# Redesigning a minibinder against chloroplast translation initiation factor IF-1

Target, chloroplastic translation initiation factor IF-1: MKEQKWIHEGLITESLPNGMFWVRLDNEDPILGYVSGRIRRSSIRILPGDRVKIEVSRYDSTRGRIIYRLRNKDSND

Starting binder, 73 residues: MSDEDLDEIEWLVFNFLIGELESKKVREALKAGMSKKQRKFFDAVYRVFKKSDSKNFDIIVDAVIKELKKLEQ

Predicted complex (target, then binder):
């Protein structure tokens, strides 16, 4: 199945017991997401406060797949 | 198992967990557009989801992978 996906940036606001996350997009929309297995296997941990890129489903814009953890903006590198 | 296969399995598990695929009509319509390989994944996810007492994304995904490896034998 070939799907078109929209990629947005957002902030992880909550970690859920079922392994999902609430993500607040930069436009303030809440998105329910799960972490891509590729990210999980790479030992990348997703926590509240992290900024992420999330692929939003074309079927329902309130759902998505977290595909990337962005660098912490508070970091001075 | 390829990264694309894993992505498909995870997408299916997610949609079962959020209730998107509760309707038999919706499930059948989705399956009608699937390839043979996609249907194999769908059926495995459905079987695991129905049997699982846990509704945790990671637990169900791991169980599906185990189920699919068993079918390779």
């Amino acid at each position: 199945m070939k799907e078109q996906k929209w990629i947005h940036e957002g902030l992880i606001t909550e970690s859920l017991p079922n392994g999902m996350f609430w993500v607040r997009l930069d436009n303030e929309d809440p998105i329910l997401g799960y972490v891509s297995g590729r990210i999980r296997r790479s030992s990348i941990r997703i926590l509240p406060g992290d900024r992420v890129k999330i692929e939003v489903s074309r079927y329902d814009s309130t759902r998505g797949r977290i595909i990337y953890r962005l660098r912490n903006k508070d970091s001075n590198d | 198992m390829s990264d694309e296969d894993l992505d498909e399995i995870e997408w299916l598990v997610f949609n079962f967990l959020i209730g998107e695929l509760e309707s038999k009509k919706v499930r059948e319509a989705l399956k009608a557009g699937m390839s043979k390989k996609q249907r194999k994944f769908f059926d495995a996810v459905y079987r695991v989801f129905k049997k699982s007492d846990s509704k945790n994304f990671d637990i169900i995904v791991d169980a599906v992978i185990k189920e699919l490896k068993k079918l390779e034998q």

The site on the target combined a hydrophobic patch of strand residues, M20, L32 and Y34, with an arginine-rich rim: R38, R40 and R41 in a helix, and R63 and R65 in a strand. The binder's first helix laid F14, L17 and I18 on the patch and brought the acidic D3, D7 and E10 to the rim. From its fourth helix, F57 met target N18 and Y34, while D58 paired with target R40.

All structures and outcomes here came from a structure prediction model rather than from measurement, and real binding may differ. Each step applied its replacements to the best design so far.

## Step 1: D3E+I18T

D3E+I18T was predicted to be harmless but no improvement, so the starting design stayed. On the first helix, lengthening binder D3 lost its salt bridge to target R38. Threonine at position 18 kept isoleucine's contacts with target M20 and R63, reached L32 and added hydrogen bonding to R63. The loss and the gain may have cancelled.

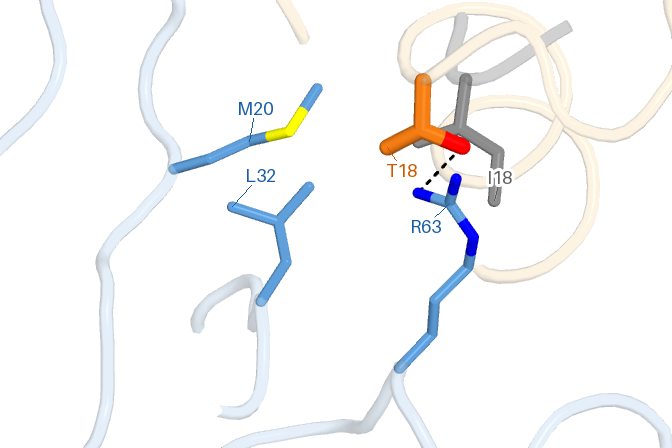
I18T beside target M20, L32 and R63, with the old side chain in gray, the new one in orange and target residues in blue. These views use one predicted model apiece and draw its polar contacts as dashes; the text follows the consensus of the predictions, so the two can differ.

## Step 2: E20R+D58N

E20R+D58N was predicted to boost binding and became the best design so far. Binder loop residue E20 had paired with target R63 but lay near the like-charged D60; arginine formed a salt bridge with D60 instead. Binder N58 still lay against target R40, with a hydrogen bond replacing the salt bridge. Relief of repulsion was a plausible cause, although neither replacement was tested alone.

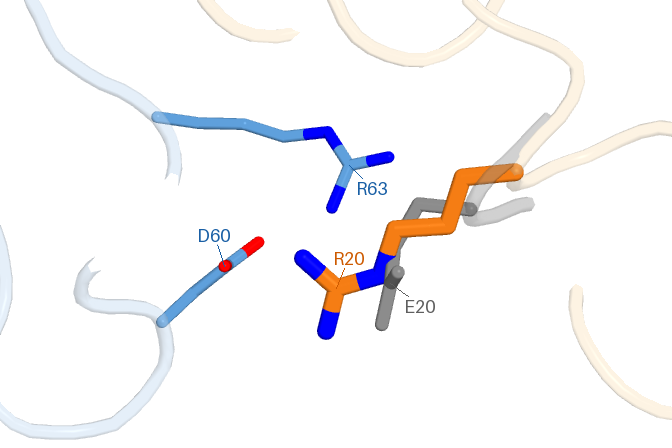
E20R with target D60 and R63.

## Step 3: F14Y+I18E+F57N

F14Y+I18E+F57N ranked far lower and was discarded. The model could not place the binder reliably, leaving only the old contacts to reason from. Binder F14 had nestled among target M20, L32, Y34 and R63, with I18 also on M20 and F57 on Y34. A hydroxyl, a charge and an amide probably suited this patch poorly, since burying polar groups without partners is costly.

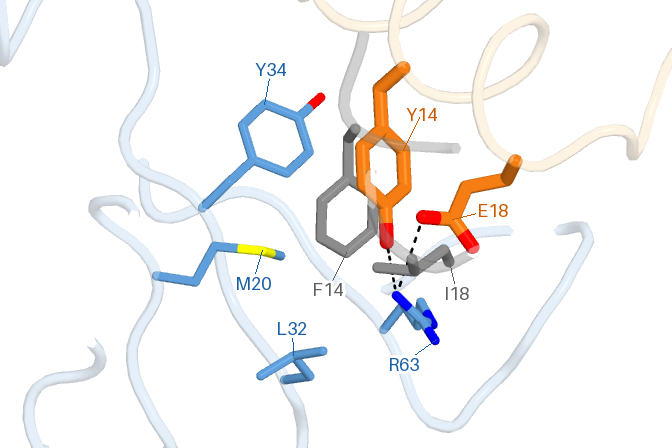
F14Y+I18E with target M20, L32, Y34 and R63.

## Step 4: K55Y+N58H

K55Y+N58H underperformed in silico and was set aside. Binder loop position 55 only grazed target N18 with either side chain, and histidine at 58 kept asparagine's hydrogen bond and packing with target R40. Binder E10 even gained contacts with target S36 and R65, so the contacts did not explain the decline.

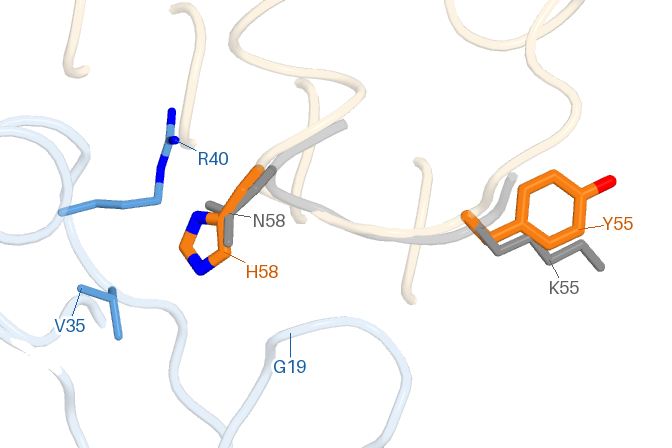
K55Y+N58H with target G19, V35 and R40.

## Step 5: F14V+F57V

F14V+F57V was predicted to destabilize the complex severely and was rejected. No trustworthy arrangement of the chains emerged. Valine is hydrophobic but much shorter than phenylalanine, and probably could not cover target M20, L32 and Y34 as the rings had. This suggested that size or shape mattered at one or both positions.

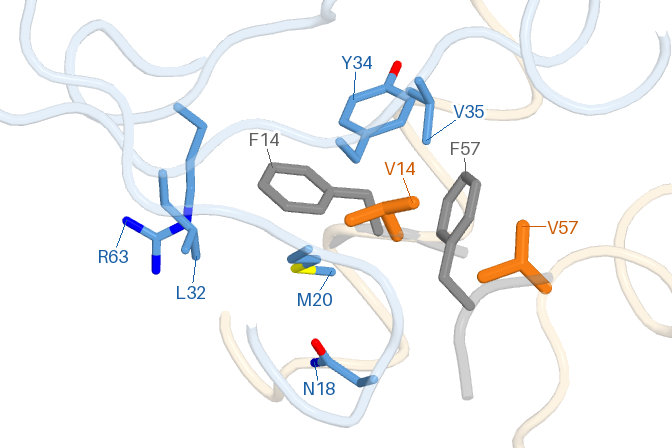
F14V+F57V with target N18, M20, L32, Y34, V35 and R63.

## Step 6: L17F+K55L

With L17F+K55L, the design ranked lower and was not kept. Binder L17 had rested on target M20, and the larger ring reached target N18 as well, while position 55 remained peripheral. Binder F57 gained contact with target M20, but D3 stopped packing against target R38. Extra contact around the patch did not amount to a better predicted fit.

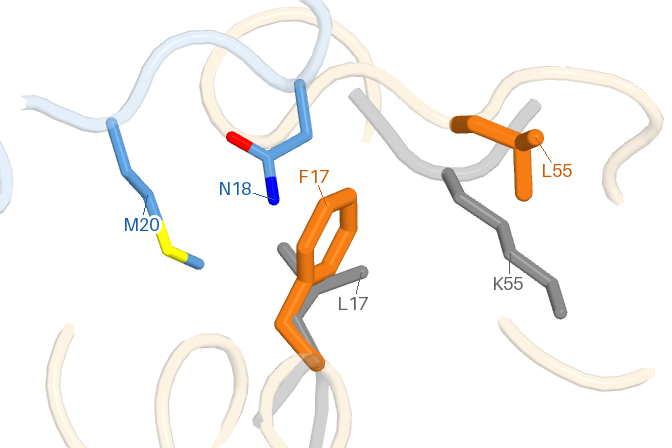
L17F+K55L with target N18 and M20.

## Step 7: I18N+N56I

I18N+N56I was predicted to diminish binding and was dropped. Asparagine at binder position 18 still touched target R63 but lost M20, and binder D3 lost its packing with target R38. Loop position 56 only brushed the target before and after. Uncovering part of the hydrophobic methionine may have contributed to the decline.

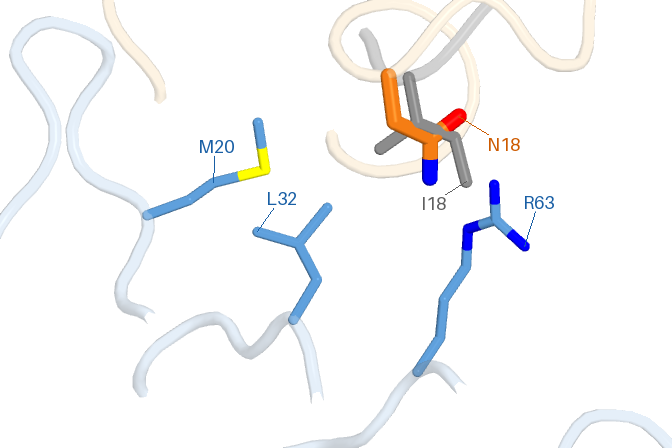
I18N with target M20, L32 and R63.

## Step 8: D7N+L17M+R20A

D7N+L17M+R20A ranked about level with the best design so far, which stayed in place. Binder position 7 traded its salt bridge with target R65 for a hydrogen bond, and M17 touched target N18 as well as M20. Alanine at 20 gave up the salt bridge to target D60. Those charge pairs were perhaps dispensable, or offset by new packing of binder L6 and E10 against target G37 and S36.

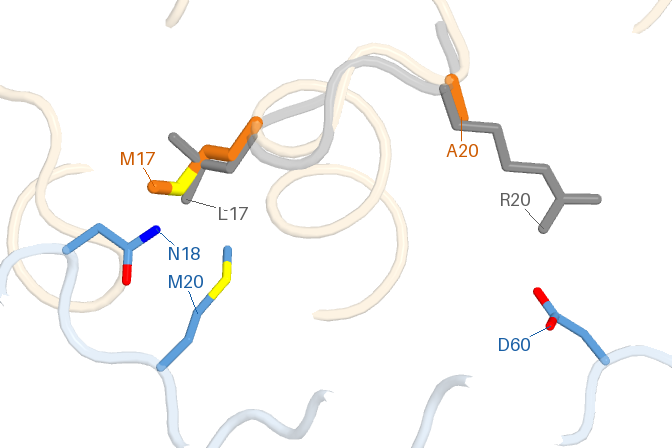
L17M+R20A with target N18, M20 and D60.

## Step 9: E10H+D62W

E10H+D62W was predicted to be very harmful and was discarded. The binder's placement became uncertain. Previously, binder E10 had hydrogen-bonded to the backbone of target G37, and D62, on the fourth helix, had paired with target R40. Exchanging both acids for rings probably spoiled the match to this positively charged edge.

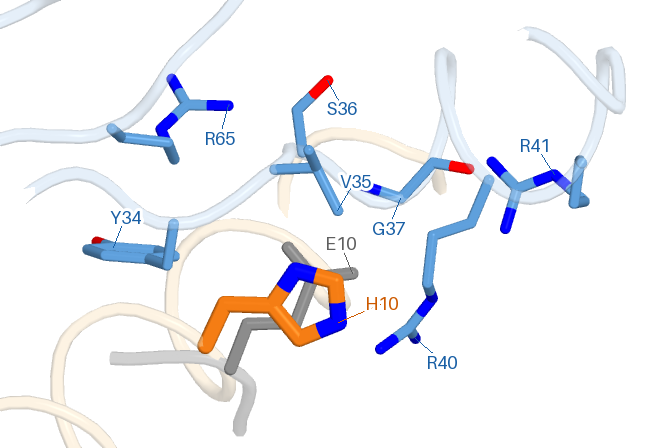
E10H with target Y34, V35, S36, G37, R40, R41 and R65.

## Step 10: W11K+L17M+I18T

W11K+L17M+I18T outperformed the best design so far in silico and took its place. On the first helix, W11 had hardly reached target Y34, whereas lysine formed a salt bridge with target E3, despite the nearby target K5. Binder M17 and T18 kept target M20 covered, T18 hydrogen-bonded to target R63, and F14 gained contact with target G33.

Both I18T and L17M had appeared in neutral steps, making the lysine a tempting explanation. Their companions had differed, however, so the gain could be assigned only to the set.

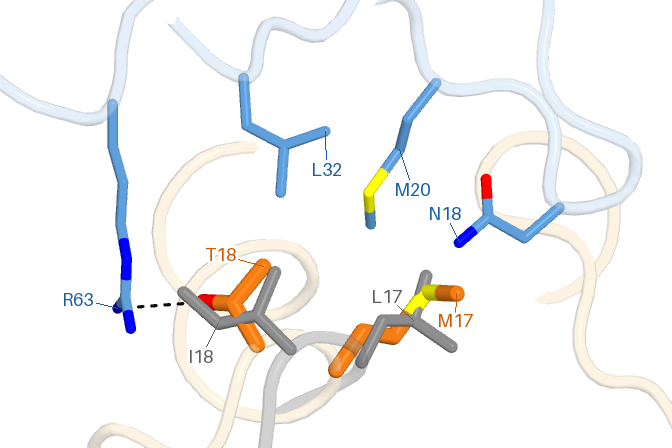
L17M+I18T with target N18, M20, L32 and R63.

## Step 11: E10P+K11P+E72M

E10P+K11P+E72M was predicted to diminish binding sharply and was rejected. There was no dependable complex to inspect. Binder E10 had engaged target Y34 and G37, and K11 target E3, while E72 had no lasting contact. Proline lacks the backbone NH that a helix needs, so adjacent prolines probably disrupted the first helix besides removing those side chains.

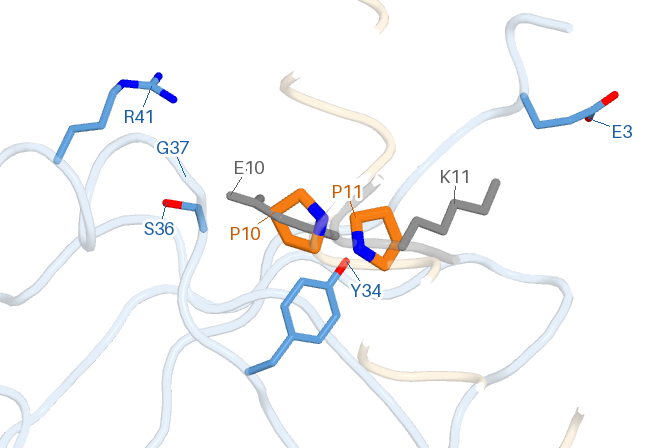
E10P+K11P with target E3, Y34, S36, G37 and R41.

## Step 12: D3E+K40M

D3E+K40M was predicted to stabilize the complex, and both replacements were carried forward. Binder position 3 formed salt bridges with target R38 and R41 before and after, while position 40, on the third helix, had no persistent target contact either way. These contacts left the gain unexplained, and D3E had been part of a neutral pair in step 1.

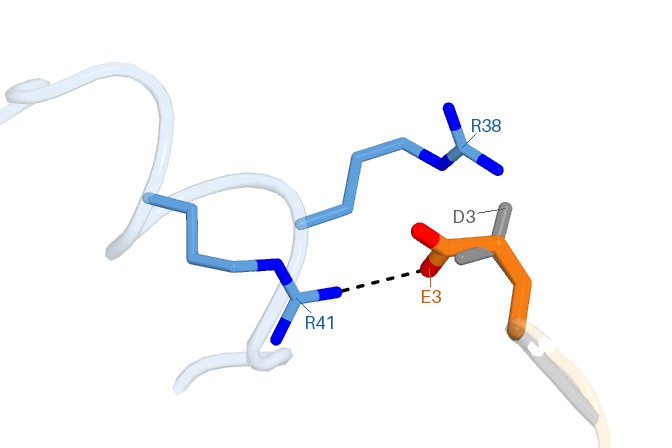
D3E with target R38 and R41.

## Step 13: L6E+E10D

L6E+E10D ranked lower and was not adopted. Binder E6 formed a salt bridge with target R41, which leucine had only skimmed. Shortening binder E10 exchanged its contacts with target Y34, G37 and R41 for a salt bridge to R40. Binder N58 lost its hydrogen bond to that arginine, and F14 and F57 lost some packing. Glutamate's longer reach may have seated the binder better.

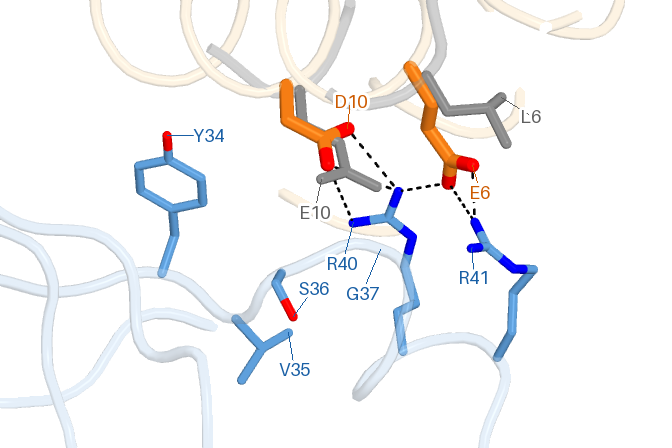
L6E+E10D with target Y34, V35, S36, G37, R40 and R41.

## Step 14: L6E+E10D+V61A

L6E+E10D+V61A was predicted to leave binding about unchanged, so the step 12 design remained. Binder E6 and D10 again paired with target R41 and R40, respectively. Only V61A distinguished this variant from the previous one, so it appeared helpful in that background. The reason was unclear, as this fourth-helix position scarcely met target R40 in either form, although binder F57 kept its contact with target M20 this time.

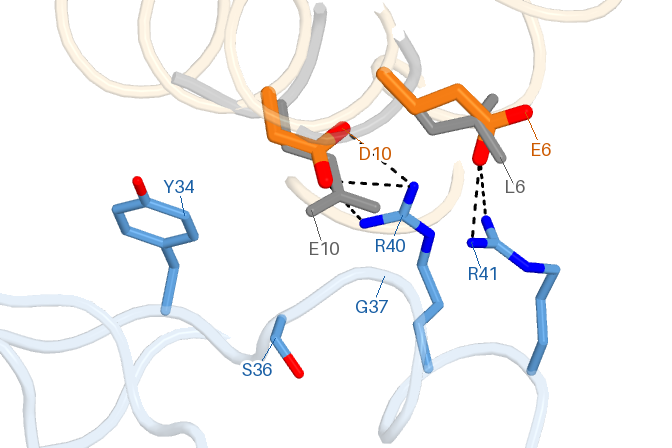
L6E+E10D with target Y34, S36, G37, R40 and R41.

## Step 15: E10D+K51E

The pair E10D+K51E underperformed in silico and was dropped. Binder D10 retained target Y34 and G37 but again switched its salt bridge from R41 to R40. Binder E3 lost its pairing with target R38, N58 its hydrogen bond to R40, and F57 its contact with M20. Position 51, on the third helix, stayed clear of the target, making the shorter acid the likelier, though unproven, cause.

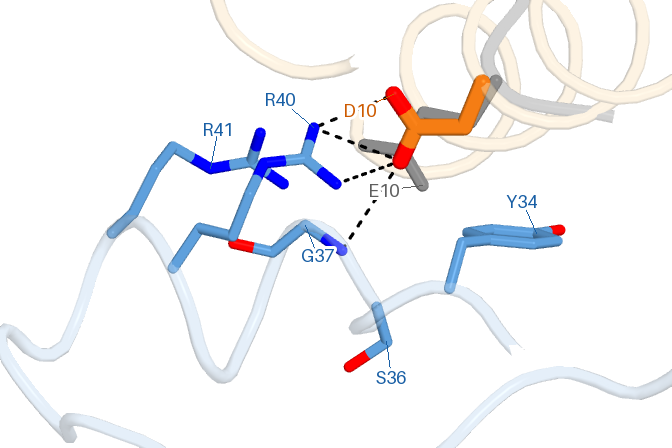
E10D with target Y34, S36, G37, R40 and R41.

## Step 16: E10D+N15E

E10D+N15E ranked far lower and was rejected. Binder N15, on the first helix, had hydrogen-bonded to target R63; glutamate merely grazed target Y59. The binder shifted, with D10 now pairing with target R65 and F14 leaving target M20, L32 and G33 for S57. Displacing that ring from much of the patch plausibly accounted for the large drop.

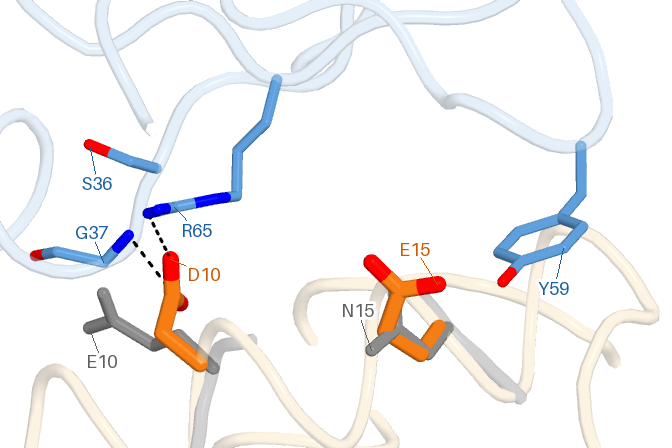
E10D+N15E with target S36, G37, Y59 and R65, the old binder laid onto the new pose.

## Step 17: K55S+N56H+N58R

K55S+N56H+N58R was predicted to be harmful and was set aside. In the binder's loop, S55 stayed marginal while H56 settled more closely against target N18 and G19. Arginine at 58 replaced a hydrogen bond to target R40 with a nearby like charge, and F57 lost contact with target M20. Repulsion may have outweighed the added loop packing.

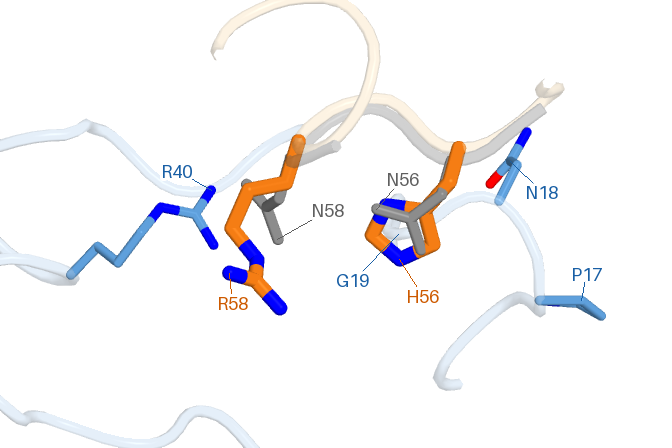
N56H+N58R with target P17, N18, G19 and R40.

## Step 18: R20M+D62S

R20M+D62S was predicted to destabilize the complex and was not kept. Methionine at binder position 20 lay against target D60 and R63 without arginine's salt bridge, and serine at 62 lost the pairing with target R40. Binder K11, N15 and F57 also lost contacts. Since R20 had been removed without net cost in step 8, losing D62 may have mattered more, though neither change was isolated.

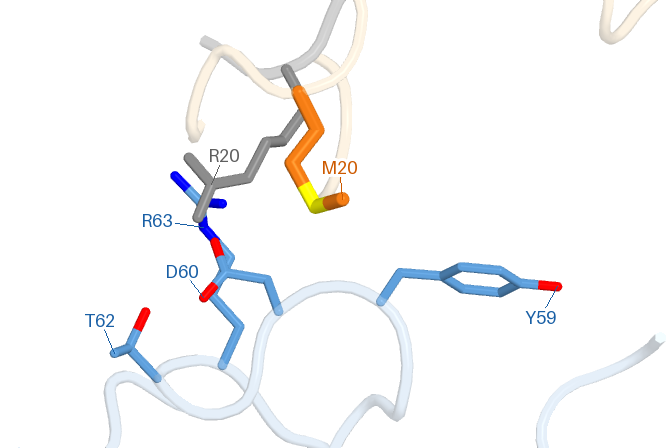
R20M with target Y59, D60, T62 and R63.

## The overall best: D3E+W11K+L17M+I18T+E20R+K40M+D58N

Final binder: MSEEDLDEIEKLVFNFMTGRLESKKVREALKAGMSKKQRMFFDAVYRVFKKSDSKNFNIIVDAVIKELKKLEQ

This design combined the replacements from steps 2, 10 and 12. It ranked far higher than the starting design, and its interface was predicted with confidence.

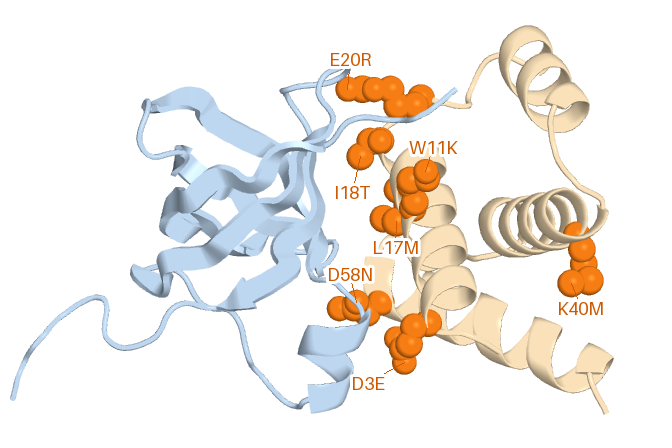
The whole final complex, with the target in pale blue, the binder in pale orange and side chains that differ from the start as orange spheres.

## What this target wants from a binder

The predictions favored phenylalanines at binder positions 14 and 57, together covering target M20, L32 and Y34, with the F57 backbone hydrogen-bonded to that of target N18. Beside them, leucine or methionine at 17 and isoleucine or threonine at 18 kept target M20 covered. Binder N15 and T18 offered neutral hydrogen-bonding partners to target R63.

Around this core, the predictions favored matching each local charge. Binder acids at 3, 7, 10 and 62 met the target's arginines, with glutamate preferred at 10, where it reached target Y34, G37 and R41. Binder K11 and R20 faced target E3 and D60, and a neutral asparagine at 58 sufficed beside target R40.

The predictions disfavored designs with smaller or more polar residues at 14 and 57, prolines in the first helix, phenylalanine at 17, asparagine at 18, glutamate at 15 or 18, histidine or arginine at 58, or no acid at 10 or 62. These changes all came in combinations, so each warning remains an inference about the individual position.